Student: The target is a Streptomyces acetylxylan esterase, possibly just one domain of it: THPPHPHTTRRQHTRAAGAAAAAKPHDAVDAERVAVLGGSQGGGLALAVAGLRDDVAATVADVPFLCHYRRASQITDAGPYAEIARWLSGHRFRIEEAMETLSYFDGVNFAARASAPAWFSVGLMDRVCPSSTVFAAYHRYAGPAEIEVFPYNGHEGGAEYDLPRKLGALRGVFGA

The starting nanobody, numbered sequentially along its chain, is: EVQLVESGGGLVQAGGSLRLSCVASGITLRDNLLAWYRQPPGNERDWVATIVESVTSYADSVKGRFTVSRDNAKNTLYLQMNSLEPEDTATYYCWDNDYDIWGQGTLVTVSS

The predicted pose of the binder on its target:
């Protein structure tokens, strides 16, 4: 599979309030910076964008997919990671080749390069994106990062209950 | 054959301390996400703490009093419980989240 390149990912510029254009050098930099947000596959893509671009001001990764492929394929019995494991079971002499290829698209590796503040969420009952793989991306994240743990939730993570935290984080970064 | 075995529970007075251990056999804990949960008498099982690599997380009710840790050489998960309160009375379970394996539990009773 081919991960999205930053230029193939939908770009969304979050601008400071319109009056920010009147603010001196700081406003010009902030007006060009973006927030990247997503859940599951979108969360993995948010990490990729955060690792590859210099203009990311905030990253929100909800129950991110595409993280730690080797571990995920060993411990997952559902969803897309299980499909990888099924393929490997029929192609066992190509496992290292597959893992090397997947490493170029792994959210853990992108997180290690990302500098913008990030907000992660994880569900401890998540069987689609295993909790340990989400924590792997969080642990390797190079910039400042926080993780919200939902001990009774699965792949839905915090859903609407996590929204106030995420909105508060974005307001803090963009001054709204 | 695969087992998690908790130990270290018992009767303790309020304000006291206990250290719980969870020894694994048949699996290696090193890379797994591990957690402690507890079940107070007559209540549902509540989350206490989680550890994976060097990252720990705690329920609000135990922050500052409990510490989760792991000794990979001994394949053992620990829970250090300080400043115990009667509300901490529960059966404590360790959980390997990655493989969905639970121990049998160890009872902690905190008396006033």
């Amino acid at each position: 599979t081919h991960p999205p390149h930053p230029h193939t990912t939908r770009r969304q510029h979050t601008r400071a309030a319109g009056a920010a254009a009147a603010a001196k050098p700081h406003d010009a930099v902030d007006a060009e910076r973006v927030a990247v947000l997503g859940g599951s596959q979108g969360g993995g893509l948010a990490l990729a964008v955060a690792g590859l671009r210099d203009d990311v001001a905030a990253t929100v990764a909800d129950v991110p997919f595409l993280c730690h492929y080797r571990r995920a394929s060993q411990i997952t019995d559902a969803g897309p990671y299980a499909e990888i494991a099924r393929w490997l079971s029929g192609h066992r002499f190509r496992i290292e080749e597959a893992m090397e290829t997947l490493s170029y698209f792994d959210g853990v590796n992108f997180a290690a390069r990302a500098s913008a503040p990030a907000w992660f969420s994880v569900g401890l009952m998540d069987r689609v994106c295993p909790s340990s793989t989400v924590f792997a991306a969080y642990h390797r994240y190079a910039g400042p990062a926080e993780i919200e743990v939902f001990p009774y939730n699965g792949h839905e993570g915090g859903a609407e209950y996590d929204l106030p935290r995420k909105l508060g984080a974005l307001r803090g970064v963009f001054g709204a | 054959e695969v087992q998690l075995v908790e130990s270290g529970g018992g009767l303790v007075q309020a304000g006291g301390s206990l250290r719980l251990s969870c020894v694994a056999s048949g699996i290696t804990l090193r890379d797994n996400l591990l957690a402690w949960y507890r079940q107070p008498p007559g209540n549902e099982r509540d989350w206490v703490a989680t550890i994976v690599e060097s990252v720990t997380s705690y329920a609000d009710s135990v922050k500052g009093r409990f510490t989760v840790s792991r000794d990979n050489a001994k394949n053992t998960l620990y829970l250090q419980m300080n400043s115990l309160e009667p509300e901490d009375t529960a059966t404590y379970y360790c959980w390997d989240n990655d493989y969905d394996i639970w121990g049998q539990g160890t009872l902690v009773t905190v008396s006033s």

Tutor: All the structures and binding outcomes here are computed by a model, and none is measured experimentally.

Student: What does V55E+D100E do?

Tutor: Predicted affinity is far lower than for the starting design. The binder's V55, in CDR2, rests against the target's helical F135, Y138 and H139, while D100 in CDR3 forms a salt bridge with the target's R127. The mutant has no reliable pose. A charge on that aromatic patch may be costly, but the longer acid at 100 could also contribute.

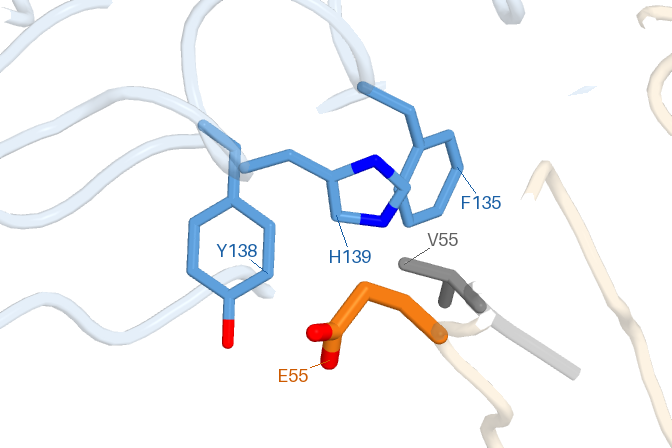
V55E is shown near F135, Y138 and H139, with the old side chain gray, the new one orange and target residues blue. Only one of the repeated predictions is pictured each time, with dashes for its possible hydrogen bonds; a bond that most other predictions lack is treated as absent in the text.

Student: And S54P?

Tutor: Predicted affinity is essentially unchanged, so the starting design remains the current lead. S54 in CDR2 only grazes the target's H139. Proline lies against that histidine, with no evident benefit.

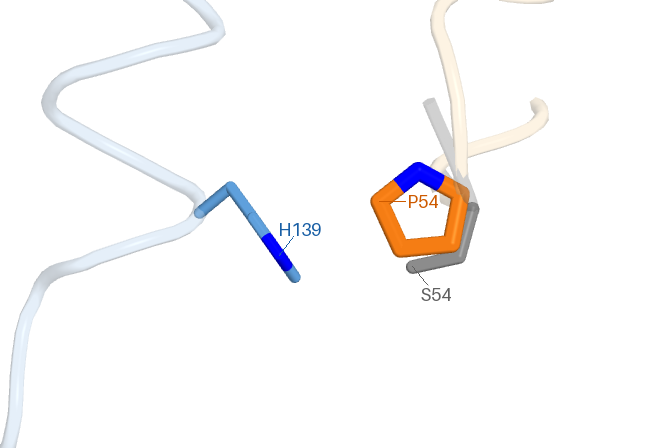
S54P is shown beside the target's H139.

Student: How does W95V+N97K fare?

Tutor: It scores far below the current lead. In CDR3, W95 covers the target's loop residues L124 and M125, and N97 hydrogen bonds with the L124 backbone, S131 and, through its own backbone, R127. The model cannot place the mutant with confidence. Valine offers less nonpolar surface and lysine brings positive charge near R127, so either could be responsible.

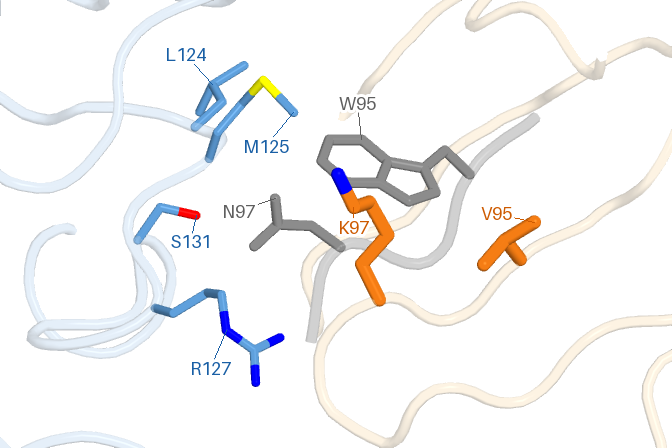
W95V+N97K is shown with the target's L124, M125, R127 and S131.

Student: What about N32Y?

Tutor: It is predicted to diminish binding sharply. N32 in CDR1 hydrogen bonds to R71 on a target helix, and with tyrosine no dependable pose emerges. The ring is probably too bulky to reproduce the small amide's geometry.

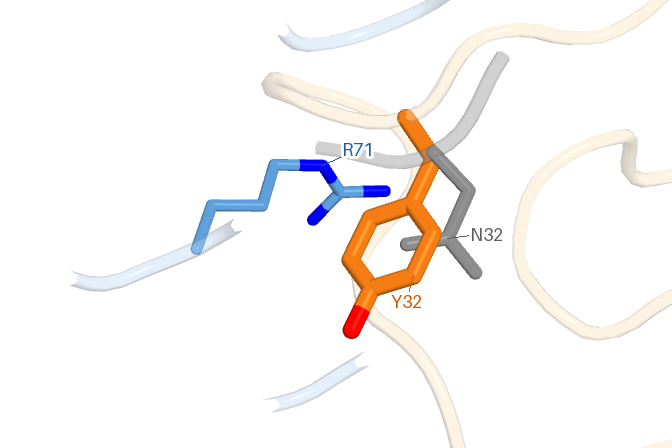
N32Y is shown next to the target's R71.

Student: What happens with S54Y?

Tutor: Predicted affinity is lower. Tyrosine leans on the target's H139, which serine hardly reaches. Proline makes that contact too without a penalty, so the contacts don't explain the drop.

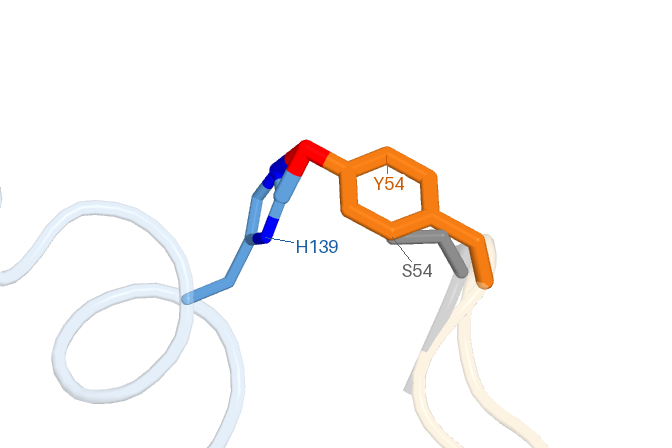
S54Y is shown with the target's H139.

Student: And T50I+S54D?

Tutor: This mutant scores above the starting design and becomes the current lead. In CDR2, T50 only brushes the target's L124, whereas isoleucine nestles against both L124 and F135, a natural match for a nonpolar side chain. D54 adds a hydrogen bond to H139. Both are plausible gains, and their shares can't be separated.

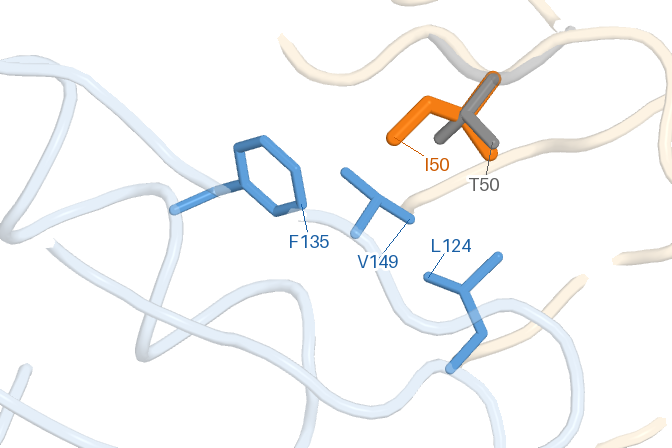
T50I is shown with the target's L124, F135 and V149, with the old binder superimposed on the new pose.

Student: What does S57H do on that background?

Tutor: It is predicted to boost binding, and it is carried forward. S57 in CDR2 scarcely meets the target's V149, while histidine lays its ring against F135. Neighbouring contacts shift too: the binder's E53 gains a hydrogen bond to H139 and a salt bridge with R140, as D54 loses its bond to H139 and V55 leaves F135. The benefit may come from the ring, the rearrangement or both.

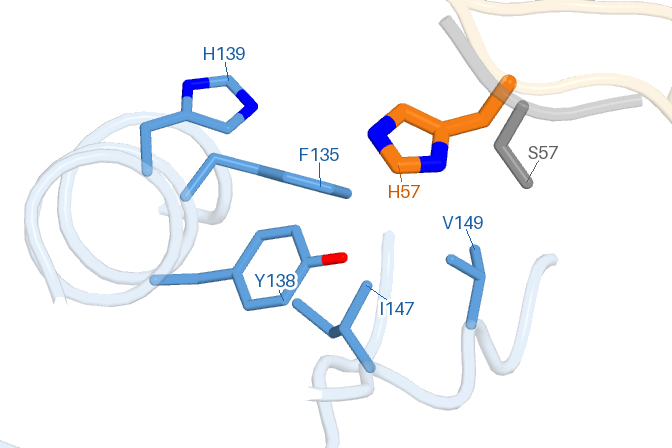
S57H is shown among the target's F135, Y138, H139, I147 and V149.

Student: And H57Y?

Tutor: Predicted affinity is higher again, making this the current lead, with I50, D54 and Y57. Tyrosine keeps the contact with the target's F135 and adds a hydrogen bond to H139. A longer aromatic side chain with a polar tip seems to serve both helical residues at once.

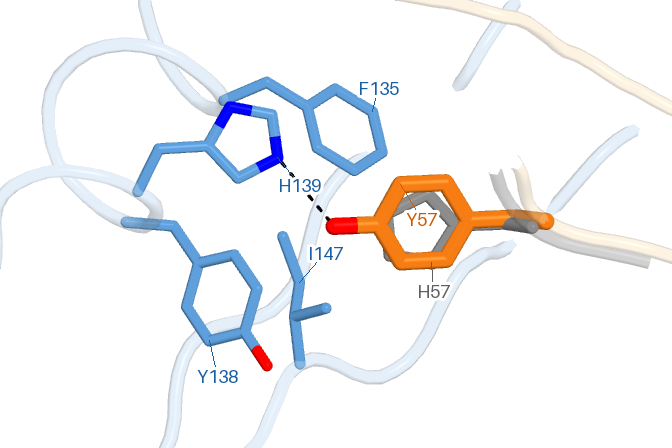
H57Y is shown with the target's F135, Y138, H139 and I147.

Student: How about Y57Q?

Tutor: It scores far below the current lead. Glutamine touches the target's F135 and V149 but makes no hydrogen bond to H139. The binder's W47 and V55 pick up contacts, while V52 loses S132 and E53 loses A136. Since histidine and tyrosine each improve on what precedes them, a flat ring probably fits here better than a flexible amide.

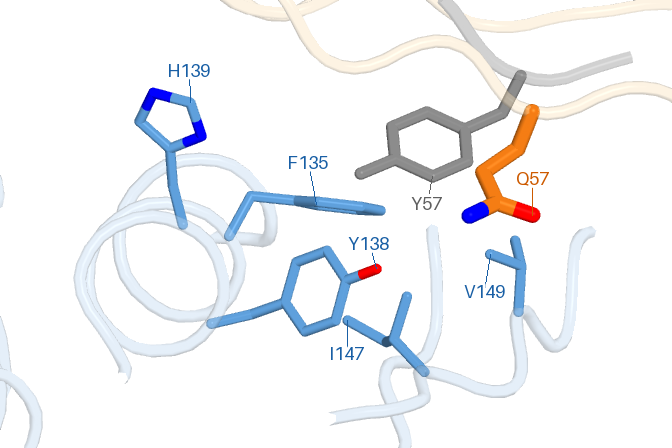
Y57Q is shown with the target's F135, Y138, H139, I147 and V149.

Student: What comes of D98V?

Tutor: Predicted affinity is much lower. D98 in CDR3 forms a salt bridge with the target's R71, hydrogen bonds to S132 and sits against I75. Valine's side chain can make neither polar interaction, which likely explains why the model finds no convincing pose.

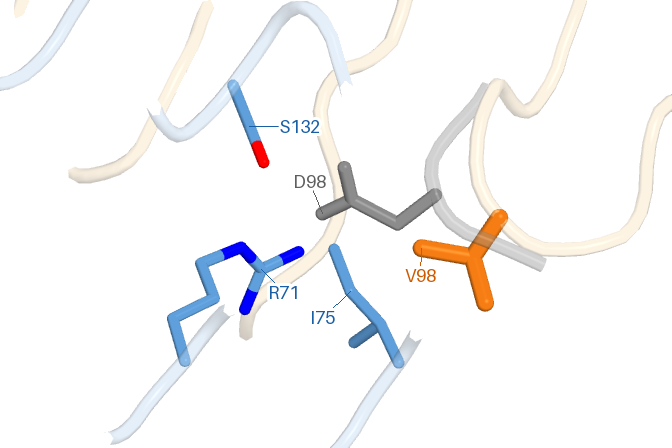
D98V is shown near the target's R71, I75 and S132.

Student: And V52Y?

Tutor: The mutation is predicted to diminish binding. V52 in CDR2 touches the target's S132 and F135, and tyrosine extends this to A136 and H139. However, the binder's E53 loses its contact with A136, its hydrogen bond to H139 and its salt bridge with R140. D54 regains its bond to H139, apparently without making up the loss. The ring seems to displace a useful neighbour.

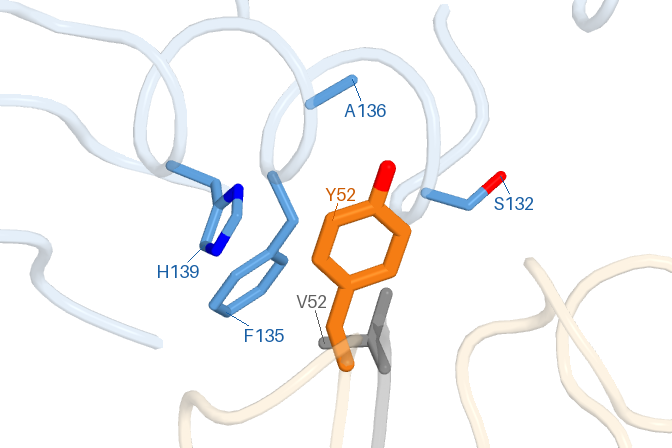
V52Y is shown against the target's S132, F135, A136 and H139.

Student: What does L33F give?

Tutor: It scores well below the current lead, by a large margin. L33 in CDR1 fits against the target's helical S131, S132 and F135. With phenylalanine the binder's placement becomes uncertain, suggesting that the space is too tight for a rigid ring.

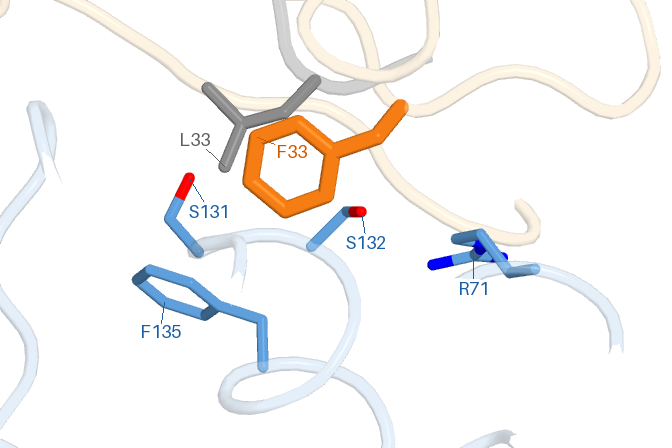
L33F is shown with the target's R71, S131, S132 and F135.

Student: How does D31E+N32M do?

Tutor: Predicted affinity is far lower. In CDR1, E31 keeps the backbone hydrogen bond to the target's R71 and adds a salt bridge to it. M32 gives up asparagine's hydrogen bond to R71 and finds no lasting contact. That loss would fit the N32Y result, although this pair doesn't isolate it.

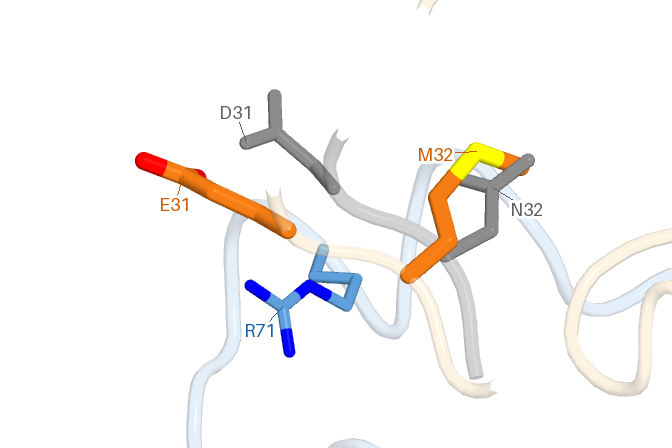
D31E+N32M is shown beside the target's R71.

Student: And N32D+Y57H?

Tutor: Together they are predicted to diminish binding greatly. D32 turns the hydrogen bond with the target's R71 into a salt bridge. H57 touches F135 and V149 but lacks tyrosine's bond to H139. Histidine already scores below tyrosine here, so it probably explains part of the drop. The effect of D32 alone is unknown.

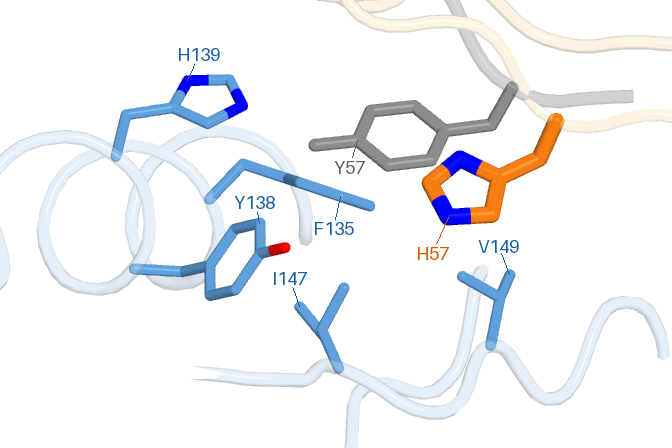
Y57H is shown with the target's F135, Y138, H139, I147 and V149.

Student: What about L33V+E53D?

Tutor: The mutant scores far below the current lead. Both side chains get shorter. V33 retains the target's S132 but loses S131 and F135. D53 only skims H139, giving up glutamate's hydrogen bond there, its salt bridge with R140 and its contact with A136. The binder's Y57 also loses its bond to H139. Reach seems to matter, though the loss can't be assigned to either mutation.

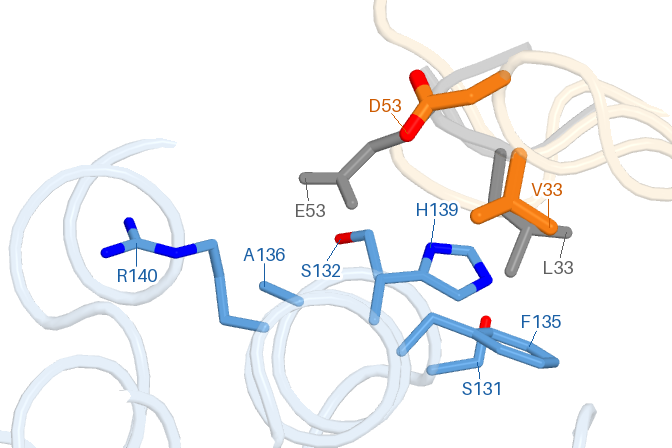
L33V+E53D is shown with the target's S131, S132, F135, A136, H139 and R140.

Student: And N97T+D98N?

Tutor: Predicted affinity is much lower. T97 keeps the backbone hydrogen bond to the target's R127 but loses the bond to the L124 backbone. N98 preserves the contacts with I75 and S132, yet being neutral it cannot form the salt bridge with R71. The binder's E53 now pairs with R71, and N32 loses its bond to it. As with D98V, losing the charge may hurt, but T97 could share the blame.

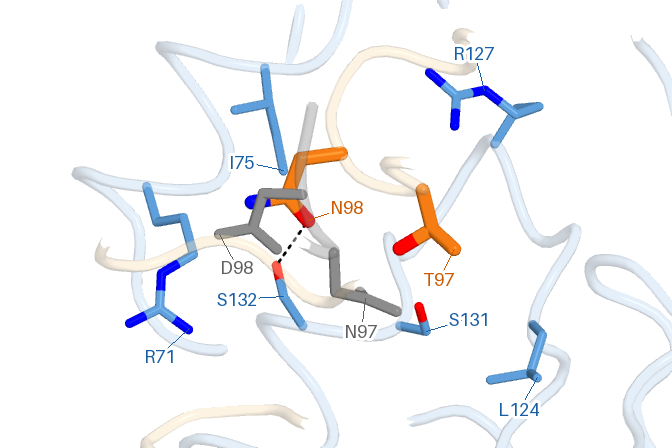
N97T+D98N is shown with the target's R71, I75, L124, R127, S131 and S132.

Student: Which design is best overall?

Tutor: The one carrying T50I+S54D+S57Y. Its predicted affinity is far higher than the starting design's, and its interface is modelled with confidence.

Its sequence is: EVQLVESGGGLVQAGGSLRLSCVASGITLRDNLLAWYRQPPGNERDWVAIIVEDVTYYADSVKGRFTVSRDNAKNTLYLQMNSLEPEDTATYYCWDNDYDIWGQGTLVTVSS

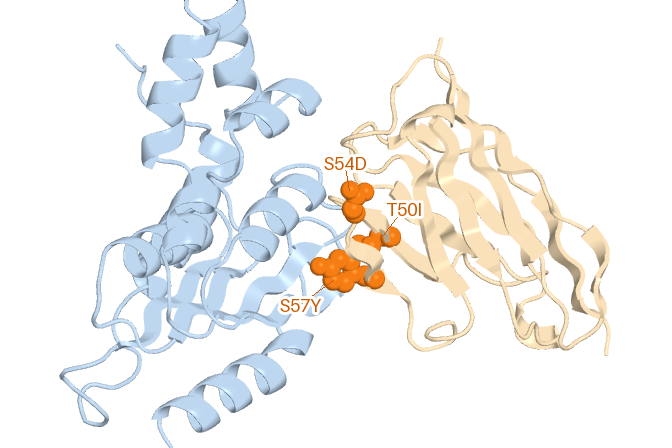
The whole final complex is shown with the target pale blue, the binder pale orange and the side chains that differ from the start as orange spheres.

Student: So what does this target want from a binder?

Tutor: The predictions favor well-fitted side chains around the target's F135: leucine at binder position 33, compact valine at 52, and tyrosine at 57, which also bonds to H139. Isoleucine at 50 bridges F135 and L124, though it arrives together with D54, which has no steady contact in the final design. The binder's E53 has the length and charge to reach H139 and R140.

At the target's R71, the predictions favor asparagine at 32 and a negatively charged aspartate at 98. The target's loops are held by the binder's W95 over L124 and M125 and by N97's hydrogen bonds, although those two are only mutated in pairs. Framework residues Y37 and W47, never varied, bond to P151 and Y152.

The predictions argue against large rings at 32, 33, 52 and 54, glutamine at 57 and valine at 98. Paired mutations also cast doubt on a charge at 55 and on shorter side chains at 33, 53 and 95. A new contact or salt bridge is no guarantee of higher predicted affinity, especially when existing polar interactions are lost along the way.